The starting design is a 73-residue helical minibinder that meets its target, the Gsl3083 protein from Gloeobacterales, with its first two helices and the loops that follow them.

Target: MNQREFQKRLKALSDAQEGKFGYPFVSLRAIGEAFGLNTEQLTRYIEVEREAGRVVMNPIDEKTEENLPATLPALHLNDPDGTVHAYVSLALKP

Starting design: SIEERLAQLKAEMEADVRSLVAGGMKPKYAAIAAKNDVEYQHKLSNDKNPEIREIRDRLSPYVDELKAKYAAQ

Folding the sequences together gives this model.
């Protein structure tokens, strides 16, 4: 799957859930499951989208990460300066 | 100067908040996301650097201002 196809599928996934519980973030786990992507593949796609400014992400703190169920692990992404943060969701910029 | 840089970052944050709220994001989350995104895009993640830490700390009260401004609309 190329990056343009990822963008289209992500938009469709986000639109499909937009009317369910308001506008919040799309789960990274849901993206990975729906697209059949492992952690490494998903990380690369998301980093491209974030660097391009097409998605925004709020990092979770260490306490929140420690309390995540094993079935919903956080994704660890590098910021451009090499700092690592943990994330569980993203939101598309309109 | 640091004041000019802060003014630029704040302007970008508010532009992001306007766009995200217009798209349906609650102002609370939009303001937090805007700060995280400008810090990411401008390579302001390393808070061990004193200049970066000062910028990040001075952006924090603006998050609260944006939450309040867009909640009133």
């Amino acid at each position: 799957m190329n990056q343009r196809e990822f963008q289209k599928r992500l938009k469709a996934l986000s639109d499909a859930q937009e009317g369910k519980f308001g506008y919040p973030f799309v789960s990274l786990r849901a993206i990975g499951e729906a697209f059949g992507l492992n952690t490494e593949q998903l990380t690369r796609y998301i980093e491209v989208e974030r660097e391009a400014g097409r998605v925004v992400m709020n990092p979770i703190d260490e306490k929140t990460e420690e309390n995540l169920p094993a079935t919903l692990p956080a994704l660890h992404l590098n910021d451009p300066d090499g700092t690592v943060h943990a994330y569980v969701s993203l939101a598309l910029k309109p | 100067s640091i004041e000019e840089r802060l003014a630029q970052l704040k302007a970008e944050m508010e532009a992001d908040v306007r766009s995200l709220v217009a798209g349906g994001m609650k102002p609370k989350y939009a303001a937090i996301a805007a700060k995280n995104d400008v810090e990411y895009q401008h390579k302001l993640s390393n808070d061990k650097n004193p200049e970066i830490r000062e910028i990040r700390d001075r952006l924090s009260p603006y998050v609260d201002e944006l939450k309040a401004k867009y909640a009133a609309q």

On the binder's first helix, D16 and L20 meet target K93, while M25 and Y29 rest on target F25. The second helix crosses the target's V56, N58 and P59, and the next loop reaches its D79, P80 and D81. All structures and binding outcomes here come from predictions, not measurements.

## L20→W and N46→L

Computed binding drops sharply, and the model cannot place the binder reliably. L20 lay against target K93, where tryptophan may be too bulky. N46 bonded to target D81 through the backbone, and either change could be responsible.

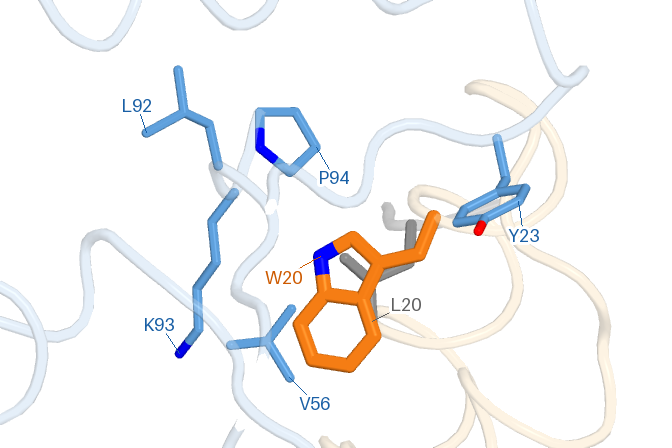
L20→W near target V56, K93 and P94, with the old side chain gray, the new one orange and the target's residues blue. Each close-up shows one of several predicted models, with close polar atoms joined by dashes; a bond that most other predictions lack is treated as absent in the text.

## N36→F and N46→L

This pair is predicted to be neutral and is not kept. Phenylalanine trades N36's hydrogen bond to target N58 for packing against F25, V56 and N58, while L46 leaves target D81 for P59, D61 and H85. The binder shifts, losing D16's salt bridge and the contacts of M25 and Y29 with target F25, so gains and losses may cancel. Since N46→L is tolerated here, tryptophan looks the likelier problem in the previous variant.

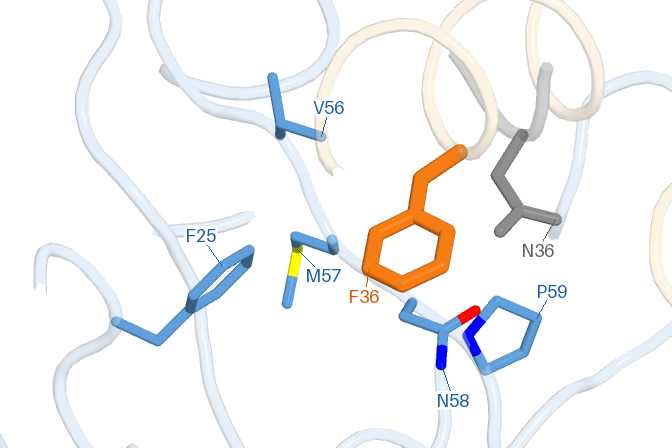
N36→F beside target F25, V56 and N58.

## S19→G and L20→K

The predicted loss is large, with no dependable docking. Lysine at 20 would put a positive charge beside target K93. S19 only grazed target P94, but glycine could loosen the first helix.

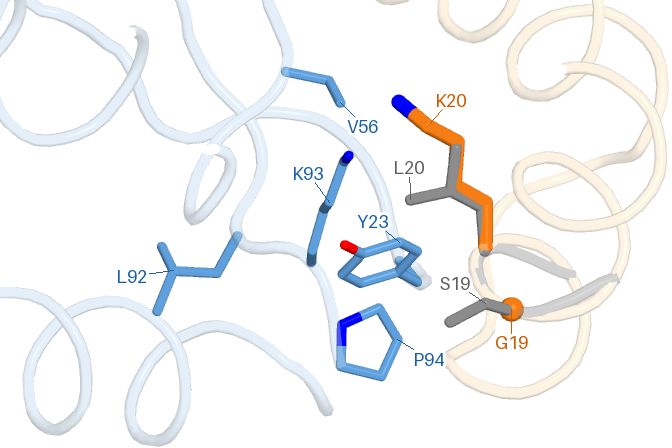
L20→K and S19→G, overlaid on the earlier design's pose, near target K93 and P94.

## G23→S and M25→I

By the model, this variant is far less likely to bind, and its position is unresolved. Binder G23 sat near target Y23 and P94, perhaps with little room for a side chain. Branched isoleucine may also fit target F25 less well than flexible methionine.

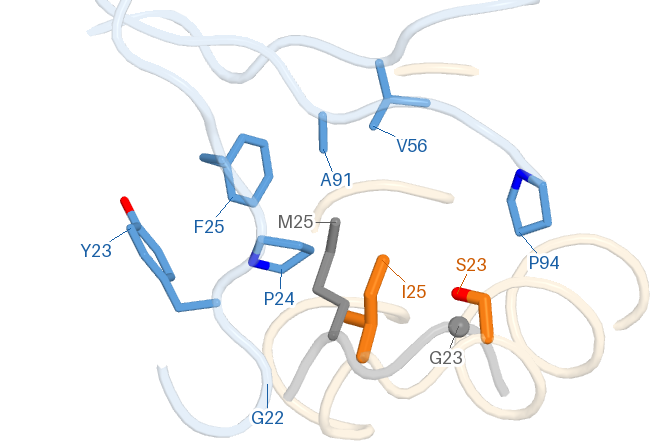
M25→I and G23→S near target Y23, F25 and P94.

## D16→E and S19→K

Computed binding goes up, making this the best design so far. E16 keeps the salt bridge to target K93, and K19, like the serine, only brushes target P94. Binder Y29 moves from target F25 to G22, and hydrogen bonds from A33 to target N58 and Q41 to target R50 disappear. Glutamate's longer reach and the greater helix propensity of both new residues may help, but the contacts do not explain the gain.

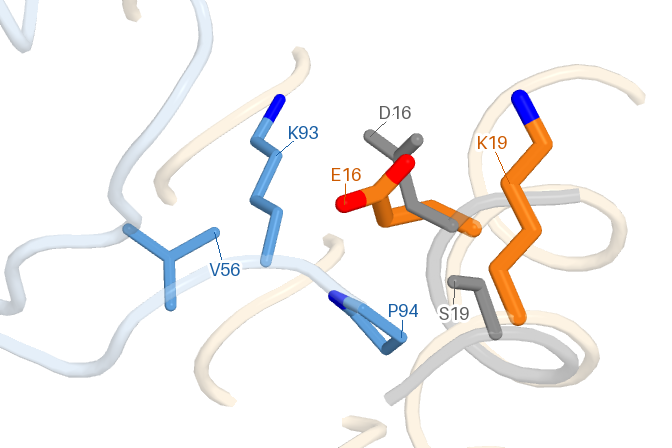
D16→E and S19→K with target V56, K93 and P94.

## I32→K and A33→I

The predicted effect is strongly negative, and no clear binding mode emerges. I32 lightly touched target N58, and A33 faced target F25, V56 and N58. Such faint contact need not mean spare room: alanine may suit this spot because it is small.

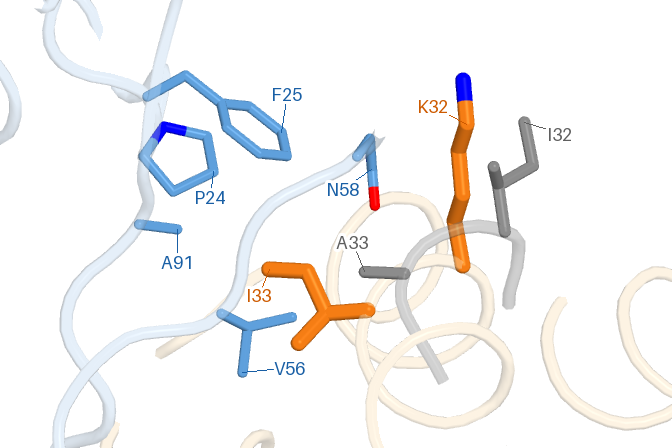
A33→I and I32→K near target F25, V56 and N58.

## A33→I and Y40→H

Computed binding falls steeply, leaving the complex uncertain. Besides enlarging residue 33 again, this variant replaces the ring that lay against target R50, D79 and P80. Histidine offers less surface for stacking on arginine and proline.

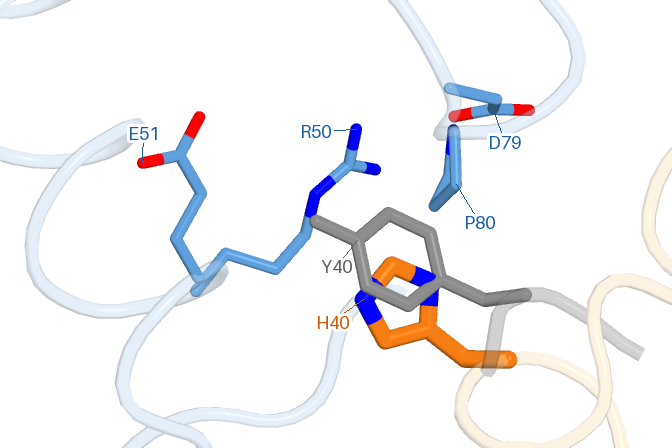
Y40→H among target R50, D79 and P80.

## M25→I and K43→Q

These changes are predicted to be highly deleterious, and the binder finds no settled position. M25 by now touched target P24 as well as F25, and K43 leaned on target P80. Isoleucine at 25 has accompanied a large predicted loss before, which casts suspicion on it without clearing glutamine.

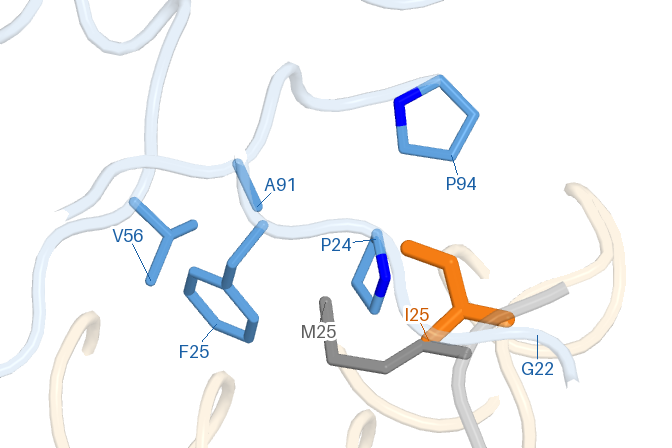
M25→I beside target P24 and F25.

## D37→N and S45→T

The result is a large predicted loss, without a trustworthy pose. D37 touched target V56 and formed a salt bridge with K93, which uncharged asparagine cannot do. S45 hydrogen-bonded to target D79 and D81 and nestled against T83, where threonine's extra methyl might not fit.

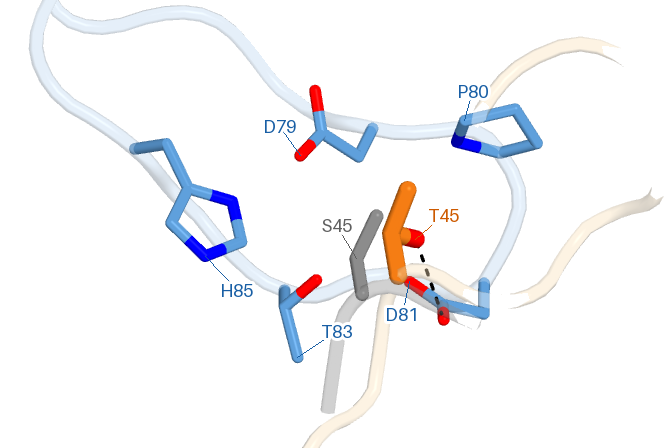
S45→T near target D79, D81 and T83.

## M25→Y and D47→L

The model finds this variant much less likely to bind and cannot say where it sits. A rigid tyrosine may not follow target P24 and F25 as methionine does. D47 had no lasting target contact, though replacing it could disturb the binder's own loop.

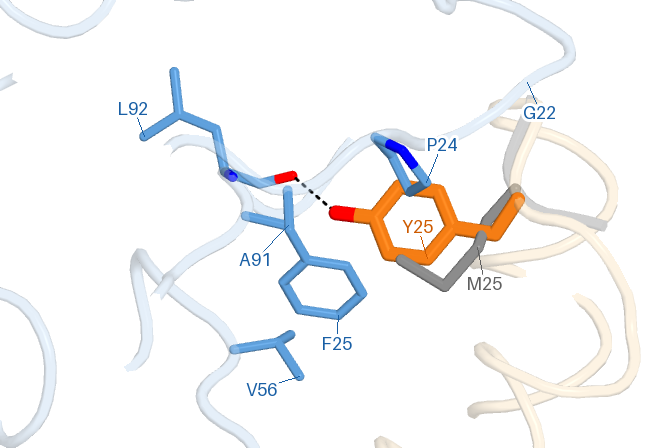
M25→Y near target P24, F25 and V56.

## A33→L and Y40→T

Computed binding goes down a long way, and the docking becomes unreliable. Leucine could crowd target F25, V56 and N58, while short threonine is unlikely to span target R50, D79 and P80 as tyrosine did.

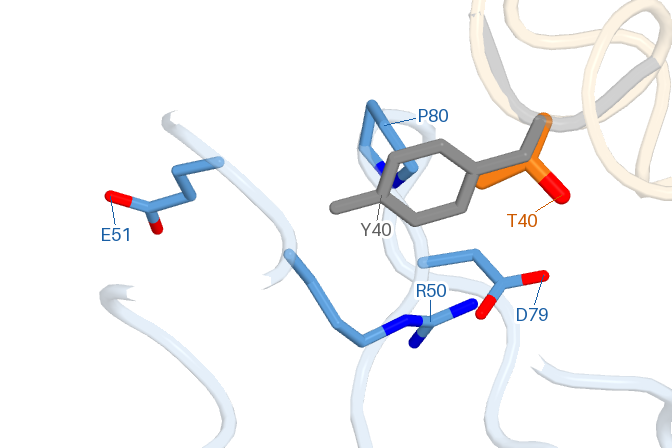
Y40→T, superimposed on the earlier design's pose, with target R50, D79 and P80.

## A33→L and L44→H

The predicted effect is heavily negative, with no convincing complex. Y40 is intact this time, and L44 only skimmed target D81, so crowding at binder position 33 is the more plausible cause.

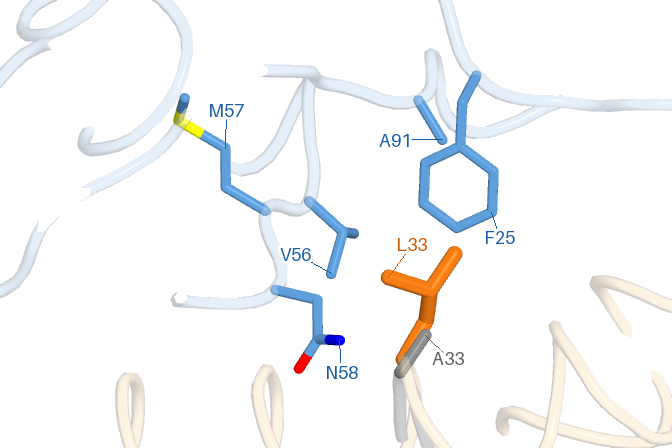
A33→L facing target F25, V56 and N58.

## E16→A and Q41→P

This variant is predicted to be severely deleterious, and its placement is unclear. Alanine gives up E16's salt bridge to target K93. Q41 had little contact with target R50, but proline could distort the end of the second helix.

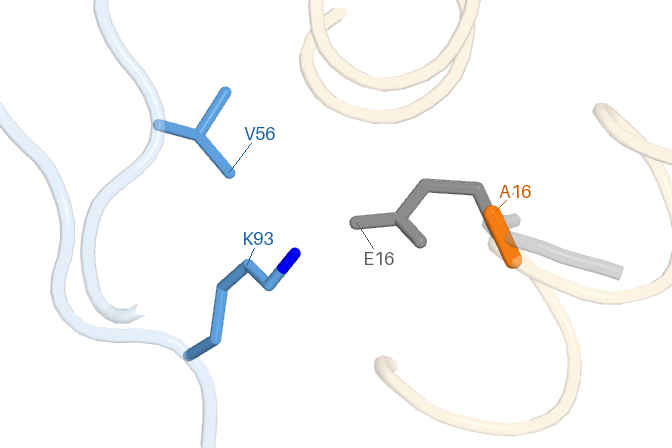
E16→A near target V56 and K93.

## K19→Y and A33→R

Computed binding plunges, and the model settles on no arrangement. K19 was peripheral, just reaching target P94. Arginine at 33 brings both bulk and charge to the largely nonpolar patch around target F25 and V56, making it the stronger suspect.

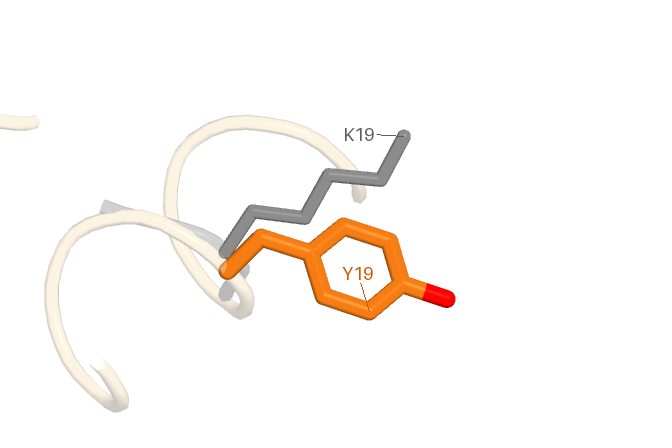
K19→Y laid onto the earlier design's pose, with no target residue close enough to draw.

## A33→W and K43→L

A major predicted loss follows, with the binder's position in doubt. Leucine alters K43's contact with target P80, and tryptophan puts the largest side chain opposite target F25, V56 and N58. Every enlargement of A33 has come with this outcome, suggesting a tight fit, although none was tested alone.

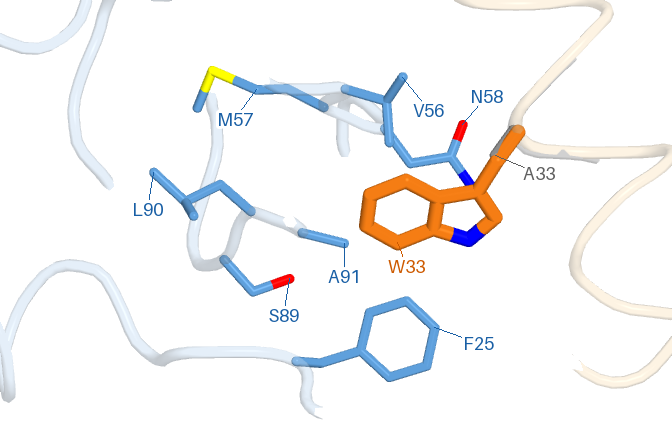
A33→W near target F25, V56, N58 and A91.

## K43→N and R58→E

The predicted effect is positive, and this variant becomes the best design so far. N43 only grazes target P80 and D81, where lysine rested on P80, and S45 loses its backbone bond to D81. Binder position 58, in the third helix, makes no consistent target contact as either residue. The contacts leave the gain unexplained, though both changes make the binder more negative, which might matter.

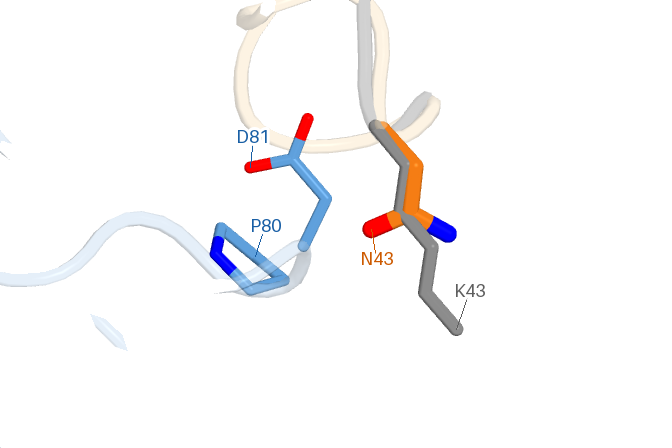
K43→N beside target P80 and D81.

## L20→F and N43→K

A predicted gain results, and both changes are kept. L20 had come to touch target P94 only lightly, whereas F20 sits against V56, K93 and P94. Lysine returns to 43 and regains its contact with target P80. Phenylalanine plausibly fills the site without tryptophan's bulk or lysine's charge, but the two changes cannot be separated.

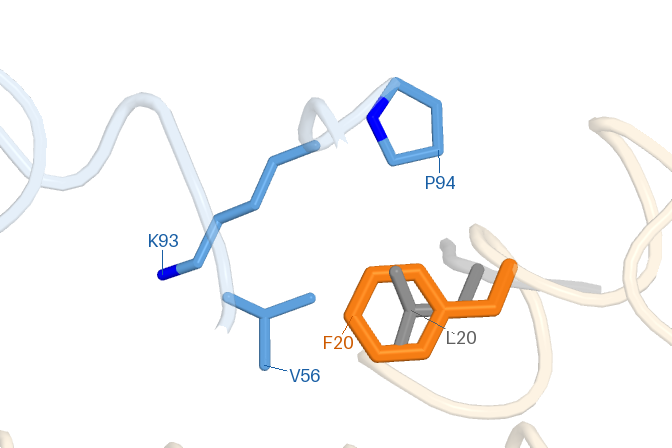
L20→F with target V56, K93 and P94.

## What this target wants

That last variant is the best overall. It carries D16→E, S19→K, L20→F and R58→E, has a confidently modelled interface, and is predicted to be far more likely to bind than the starting design.

Final design: SIEERLAQLKAEMEAEVRKFVAGGMKPKYAAIAAKNDVEYQHKLSNDKNPEIREIRDELSPYVDELKAKYAAQ

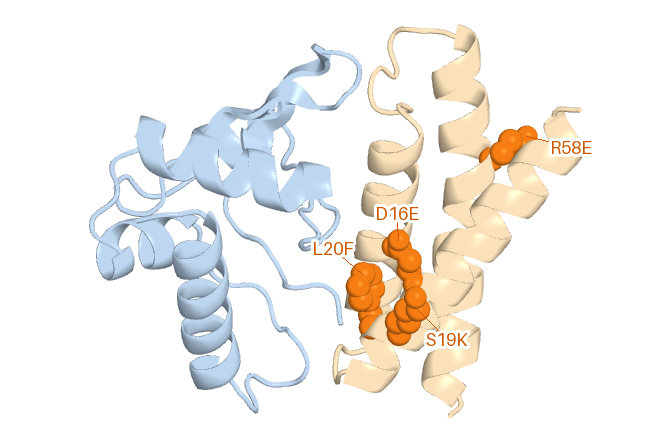
The final complex, with the target pale blue, the binder pale orange and the side chains that differ from the start as orange spheres.

The predictions favor acidic binder residues at 16 and 37 to pair with target K93, and a medium-sized aromatic at 20 against target V56, K93 and P94. They favor flexible methionine at 25 on target P24 and F25, with binder K26 and Y29 touching the same loop, and a small alanine at 33. Further along, the modelled interface relies on N36 hydrogen-bonding to target N58, the Y40 ring against target R50, D79 and P80, and small, polar S45 bonding to target D79. Binder K43 and N46 meet target P80 and D81, though positions 36, 43 and 46 tolerate some substitution.

Because every change came in a pair, the cautions are inferences. The predictions argue most consistently against enlarging residue 33 or replacing M25. More tentatively, they disfavor tryptophan or lysine at 20, shrinking Y40, removing either acid beside target K93, and putting glycine or proline into the contacting helices.